# Reshaping a nanobody's interface with a PRD domain protein

The target was a PRD domain-containing protein from Erysipelotrichaceae, and the sequence used may represent a single domain of it. The site was a mostly helical surface with adjoining loops, where nonpolar and charged side chains lay close together.

Target sequence: MDFTERLNLYLEGGMIQPDDVADVQAIITMFDQKYHIVLQEENADTFIAHLCAAFGRSATGEEVEPLPPEVKAELEGLDSYPQSLQMLKDVMAATRNRLNPTEQDYALLHINNLIARLAEGCGN

The binder was a 116-residue nanobody (VHH), with the loops CDR1, CDR2 and CDR3 mounted on a framework.

Starting sequence: QLQLVESGGGLVQAGGSMRLSCAASGSIGNYMMGWHRQAPGKQRELVAAIIKGLTGSDDSVKGRFTISRDNTKNTVYLQMNSLKVEDTAVYYCARDADGYDVDYYWGQGTQVTVSS

Structure prediction before any mutation:
Amino acid sequence: MDFTERLNLYLEGGMIQPDDVADVQAIITMFDQKYHIVLQEENADTFIAHLCAAFGRSATGEEVEPLPPEVKAELEGLDSYPQSLQMLKDVMAATRNRLNPTEQDYALLHINNLIARLAEGCGN
Amino acid sequence: QLQLVESGGGLVQAGGSMRLSCAASGSIGNYMMGWHRQAPGKQRELVAAIIKGLTGSDDSVKGRFTISRDNTKNTVYLQMNSLKVEDTAVYYCARDADGYDVDYYWGQGTQVTVSS
């Protein structure tokens, strides 16, 4: 399932704007073309939902709680962390650098989970 | 760890109304909250979402379902009006993750059955 229904719900509710929809679509295209990862509701619904919520918070200057220090330390210790930092750079470029440091940490968490799911599919 | 508990489901006649509640054990602040539903043999689908005072609903329920919240009670509601048989499903409340899991925080679900 693609994200059309989800993005339309958020857009019509005013939670995101047309430029945000374009940014999400650019992220989806970038993951497919550069990393050969097809983002779908089945594997990335929480990632897309989080990005859309983060765009809304960025527009109003609102924040969520930082990642717990122990979770952030675990994330930084993953073998996939350097790869996820590169993917985050591409996400930041696609989203016009609108994610604050806390939102970037959450994006990294989602990206590392996506990498882990792919590794399980290949390495099993 | 955040816990979500749905309530308010049950049996209702088509055309009727029902209000679901989702009590959270912690703050729902600036996180997106949502109601999802899963009909038999179908995938779970997003029905309505709320962040702060902004709300959206799926086209299949637009004009009939309204999501709302009460921050003083850490509770999210789904008001369902003009219910149809196709609205029959288990309804789940969800909140965006806070870093201990990349999945949503999910409640246990509450059954809504719409009889003709």

Every structure and binding outcome here was computed, and none was measured. Residues are numbered sequentially along each chain, not by an antibody scheme. Each mutant was built from the best design so far, called the incumbent, and compared with it.

## CDR1, CDR3 and the target's helices

The first mutant combined M32→E in CDR1 with D58→W in CDR2. M32 had rested against the target's Y10 and A53, while D58 had sat near the like-charged target E5. With these mutations in place, the incumbent was predicted to remain the better binder.

E32 formed a salt bridge with target R6 and a hydrogen bond to Y10, and W58 lay against target M1, E5 and R6. However, the nanobody shifted, and its framework residue L46 lost contact with target R6 and L9. The new contacts may not have repaid that loss, though neither mutation was tested alone.

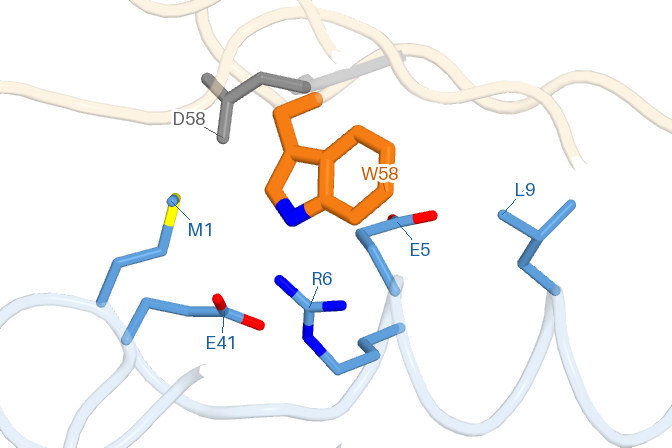
D58→W near target M1, E5 and R6, with the earlier binder overlaid on the new pose, the old side chain gray, the new one orange and target residues blue. Only one of the repeated predictions is pictured each time, with dashes for its possible hydrogen bonds; the text counts only contacts that most of the models share.

Next came G99→P and V102→T in CDR3. G99 had only grazed target Y106 and L109. V102 had packed against target L109, H110 and N113, with a backbone hydrogen bond to T46. In this model, the pair appeared to leave the nanobody better at binding, and the mutant became the incumbent.

P99 leaned on target Y106 and made a backbone hydrogen bond to H110. T102 kept valine's contacts and added hydrogen bonding to target N113, while binder D98 gained contacts with target H50 and A53. Proline restricts a backbone that glycine leaves flexible, and threonine offers a hydroxyl in a valine-like shape. Either could have helped.

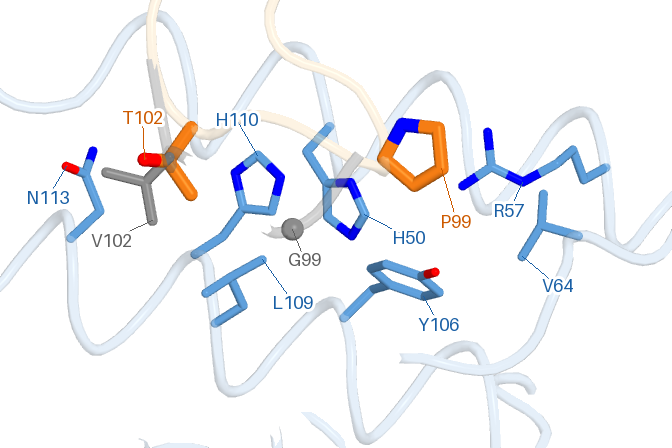
G99→P and V102→T beside target Y106, L109, H110 and N113.

A97→K was then paired with the reversal T102→V. A97, also in CDR3, had touched target T46, and T102 had held the L109, H110 and N113 patch. Carrying these mutations, the modelled complex appeared far less stable than the incumbent's.

The nanobody could not be placed reliably, so no new contacts could be read. Because valine had already been accommodated at 102, suspicion fell on the long, charged lysine, although it was not tested separately.

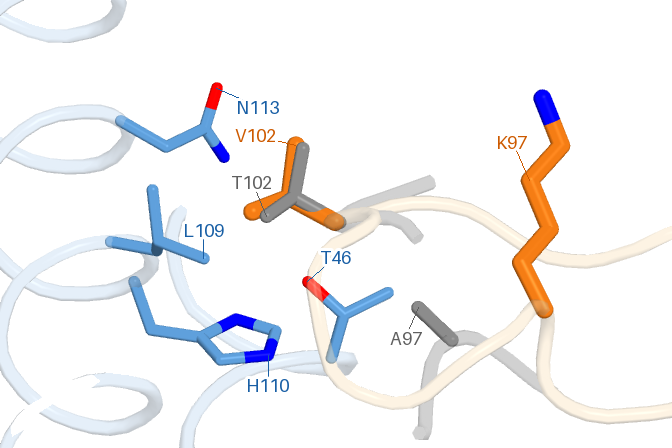
A97→K and T102→V, shown with target T46, L109, H110 and N113.

M32→L changed only the CDR1 residue that lay against target Y10. In this mutant, predicted recognition of the target was better, and the leucine was carried forward.

L32 kept the Y10 contact, and the differences arose around it. Binder L46 reached target Y10, binder D96 formed a salt bridge with target R6, and binder A97 met target A49. Meanwhile, binder D98 let go of target H50, A53 and R57. Leucine is about as large as methionine but less flexible, so it may have seated this part of the interface more snugly.

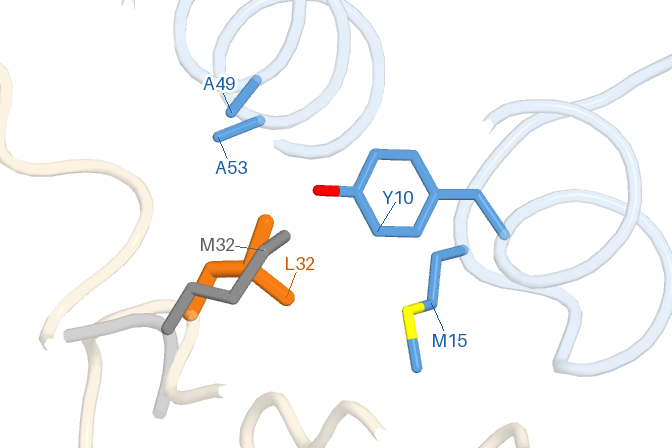
M32→L among target Y10, M15, A49 and A53.

A97→P replaced the alanine that now touched target A49. Predicted affinity after this mutation stood far below that of the incumbent.

P97 found no consistent partner, and neighboring D96 lost its salt bridge to target R6. Hydrogen bonds gained by binder T102 and Y104 evidently did not compensate. With the surrounding sequence as it then was, proline may have forced an awkward shape on the loop.

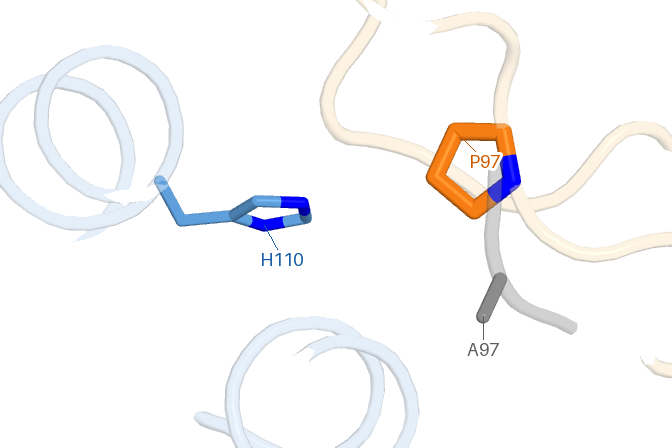
A97→P with target H110, the earlier binder overlaid on the new pose.

## The three CDRs and the rim of the site

K52→N altered a CDR2 lysine that had formed a salt bridge with target E62. The mutation was predicted to leave binding essentially unchanged, and the incumbent kept its lysine.

N52 only brushed E62, while binder Y104 gained a hydrogen bond to target R6. The salt bridge may have been worth little, as is common where water competes for the charges, or the new bond may have offset its loss.

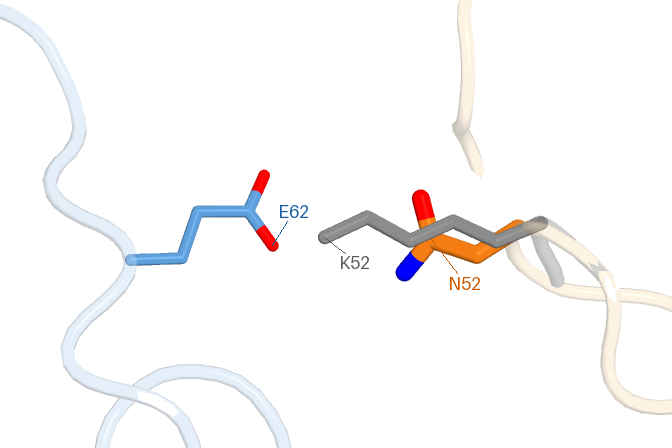
K52→N opposite target E62.

L32→V and P99→W came together. L32 had contacted target Y10, and P99 had by now settled against target V64. If both were adopted, the prediction ran, the incumbent would be much the better binder.

W99 reached target R57 and Y106 and made a backbone hydrogen bond to H110, but V32 had no lasting contact. The salt bridge from binder D96 to target R6 also disappeared. Valine was plausibly too short to do leucine's job, though this mutant alone could not apportion the loss.

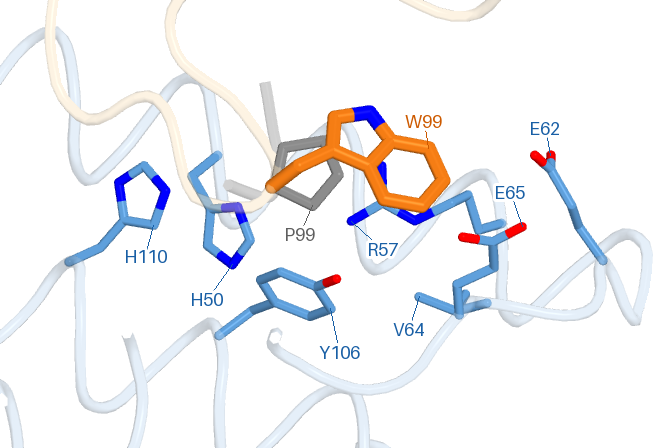
P99→W among target R57, V64, Y106 and H110.

T55→L enlarged a CDR2 residue that had made only glancing contact with target G13 and M15. In the model, it appeared to leave the nanobody far worse at binding.

No dependable arrangement of the complex emerged, so contacts could not explain the result. One possibility is that leucine needed more room than this edge of the site offered.

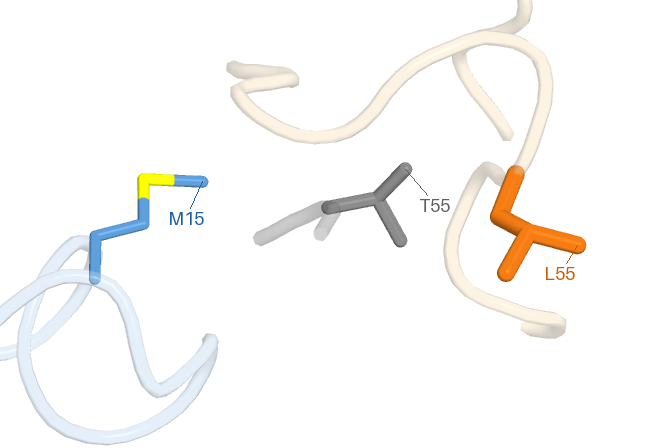
T55→L near target M15, with the mutant overlaid on the earlier design's pose.

Y100→L and Y104→R replaced CDR3 tyrosines that had rested on target Y106 and T46, respectively. With these mutations, the computed complex looked much less stable than the incumbent's.

L100 touched target V71, R104 found no regular partner, and binder L46 came away from target R6. Broad aromatic rings may have covered this surface better than leucine or a flexible, charged arginine could, but the two effects were not separated.

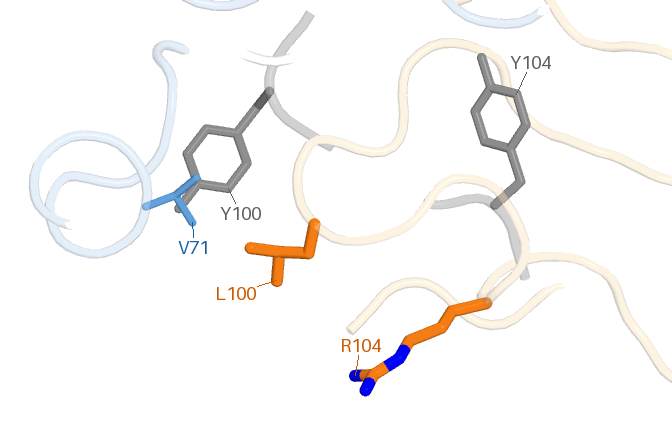
Y100→L and Y104→R with target V71, the earlier binder overlaid on the new pose.

P99→W was then tried alone, again removing the proline beside target V64. In this mutant, predicted recognition was poorer.

W99 spread across target R57, V64 and Y106, so a wider footprint was not enough. Proline's value may have lain in shaping the loop. The loss was smaller than when L32→V accompanied the same mutation, suggesting that valine had carried a cost of its own.

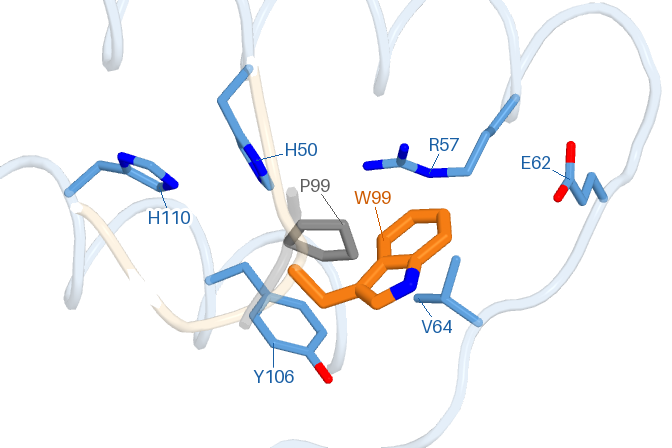
P99→W as a single mutation, beside target R57, V64 and Y106.

## CDR2 near target M15, CDR3 near target H110

The next mutant carried I51→L, A97→P and T102→L. I51 in CDR2 had touched target M15, A97 had touched target A49, and T102 had lain against target L109, H110 and N113. Predicted affinity stood above that of the incumbent, and all three mutations were carried forward.

L51 contacted target M15 and G56, P97 met target V64 and Y106, and L102 only skimmed target N113. CDR1 also engaged: N30 hydrogen-bonded to target R57 and the backbone of E63, and Y31 packed against target V64. Binder D96 lost its salt bridge to target R6, as it had with A97→P alone.

The same proline had been very costly by itself in the same incumbent. One or both leucines may have allowed a different fit, in which the proline was accommodated and CDR1 drew closer. A mutation's result therefore had to be read together with its companions.

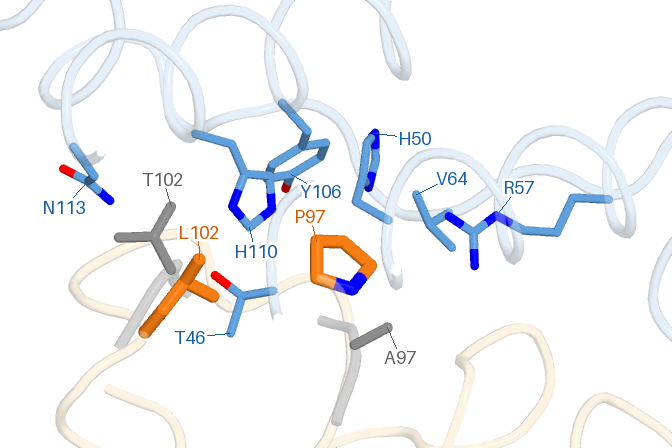
A97→P and T102→L with target V64, Y106, H110 and N113.

L54→K put a charge on a CDR2 residue that had leaned on target M15. The mutation was predicted to strengthen binding, and this mutant became the incumbent.

K54 lay along target G14 and M15 without forming a salt bridge. Elsewhere, binder L51 gained target A53, binder P97 gained target H50, and binder Y100 gained target E70. Framework E45 no longer sat close to the like-charged target E5. Lysine's hydrocarbon stem probably preserved the packing, while its positive tip may have suited a target rich in acidic residues.

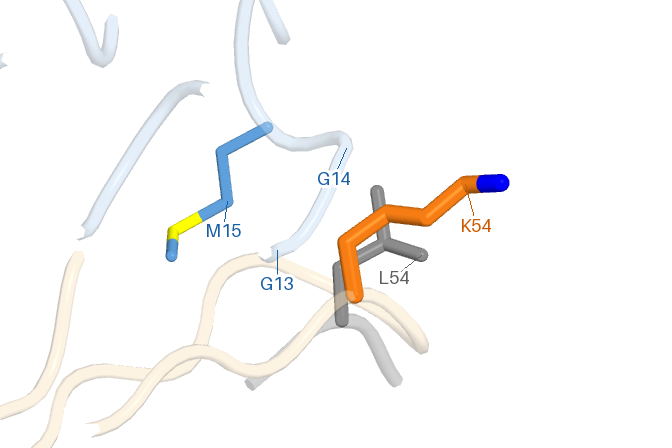
L54→K beside target G13, G14 and M15.

P97→G and L102→V followed. P97 had rested on target H50 and Y106. L102 had by now settled onto target L109, H110 and N113, with a backbone hydrogen bond to T46. With these changes made, the incumbent was expected to stay the better binder.

V102 held the same patch, but G97 made only faint contacts, and binder N30 and Y31 lost their hold on target R57, E63 and V64. A looser CDR3 may have unsettled CDR1, although glycine's role was not isolated.

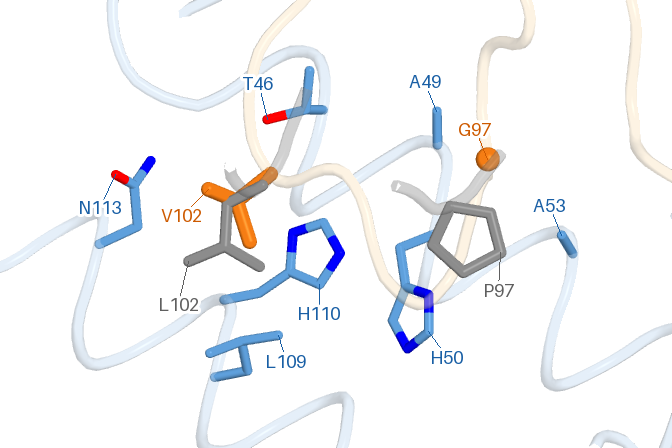
P97→G and L102→V near target T46, H50, L109, H110 and N113.

K52→Y and L102→F introduced aromatic rings. K52 had been paired with target E62, and L102 had occupied the target patch around H110. Carrying both, the modelled complex appeared less stable than the incumbent's.

Y52 lay against target R57, T60 and E62, with the salt bridge gone. F102 moved toward target V71, E74 and L75, keeping L109 but leaving H110, N113 and the backbone bond to T46. Since K52 had been replaceable in an earlier incumbent, the displacement at 102 seemed the likelier cause, though this was unproven.

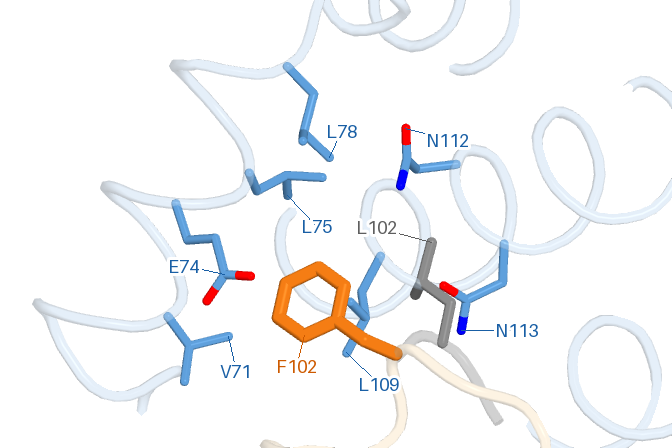
L102→F near target V71, E74, L75 and L109, the earlier binder overlaid on the new pose.

## The loop flanks and CDR1, around target L9 and Y10

S57→P changed a CDR2 serine that had scarcely reached target L9. In this mutant, computed recognition of the target was far poorer.

P57 made no sustained contact, the nanobody shifted, and CDR1 lost its links to target R57, E63 and V64. Proline lacks a backbone amide hydrogen and may have distorted the strand supporting CDR2. Having little contact with the target had not made the position safe to change.

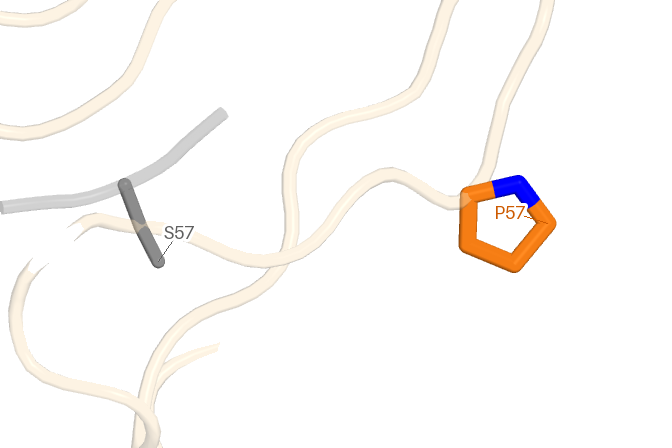
S57→P, with the earlier binder overlaid on the new pose and no target residue near enough to draw.

A49→S in CDR2 was combined with D96→T in CDR3. The binder's A49 had nestled against target Y10 and M15, and D96 had both touched and hydrogen-bonded to target H50. Predicted affinity after these mutations stood below that of the incumbent.

S49 retained only M15, and T96 merely grazed the target's A49. Binder D98 took over hydrogen bonding to H50, but CDR1 contacts were lost again. A hydroxyl in a nonpolar spot or the missing carboxylate could each have contributed.

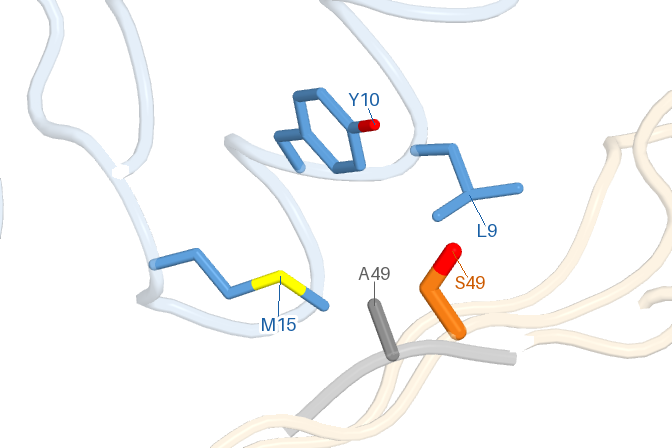
Binder A49→S beside target L9, Y10 and M15.

N30→T and L32→F both altered CDR1. N30 had hydrogen-bonded to target R57 and E63 and touched E62, while L32 now sat against target A49 and A53. Together, the mutations were predicted to weaken binding.

T30 kept no reliable contact, and binder Y31 lost target V64 and E65. F32 reached target Y10, M15 and A53, while binder A49 lost target Y10. Threonine may have failed to reproduce asparagine's bonding geometry, or the larger ring may have crowded its neighbors.

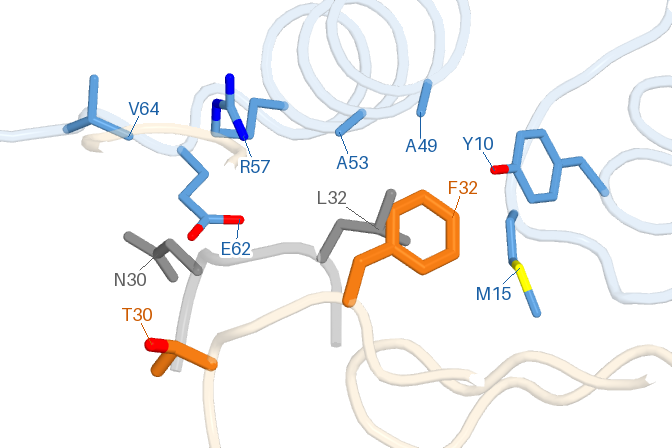
N30→T and L32→F with target Y10, M15, A53, R57 and E62.

## What this target wants from a binder

The best design overall was the incumbent established by L54→K. Relative to the start, it carried M32→L, I51→L, L54→K, A97→P, G99→P and V102→L. It was predicted to bind far better than the starting nanobody, and its interface was modelled with confidence.

Final sequence: QLQLVESGGGLVQAGGSMRLSCAASGSIGNYLMGWHRQAPGKQRELVAAILKGKTGSDDSVKGRFTISRDNTKNTVYLQMNSLKVEDTAVYYCARDPDPYDLDYYWGQGTQVTVSS

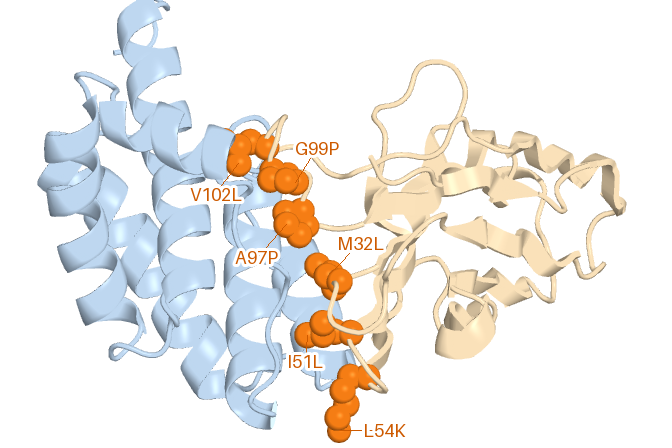
The whole final complex, with the target pale blue, the binder pale orange and side chains that differ from the start as orange spheres.

The predictions favored modestly sized nonpolar side chains at binder L32, L46, A49 and L51, covering the target surface around Y10, M15 and A53. At its edge, lysine was preferred to leucine at 54. In CDR1, the favored arrangement had N30 and Y31 holding target R57 and the loop from E62 to E65 through hydrogen bonds and packing.

In CDR3, the favored combination placed D96 against target H50, prolines at 97 and 99 against target Y106, and tyrosines at 100 and 104 against target V71 and T46, respectively. Proline at 97 was favored only in designs that also had L51 and L102. Valine, threonine and leucine at 102 could all occupy the target patch of L109, H110 and N113.

The predictions argued most directly against leucine at 55, proline at 57 and tryptophan at 99. Paired mutations also cast doubt on a shorter, charged or aromatic residue at 32, lysine or glycine at 97, and phenylalanine at 102. Overall, they favored side chains that let all three loops sit on the target together over bulky ones that added contacts at a single spot.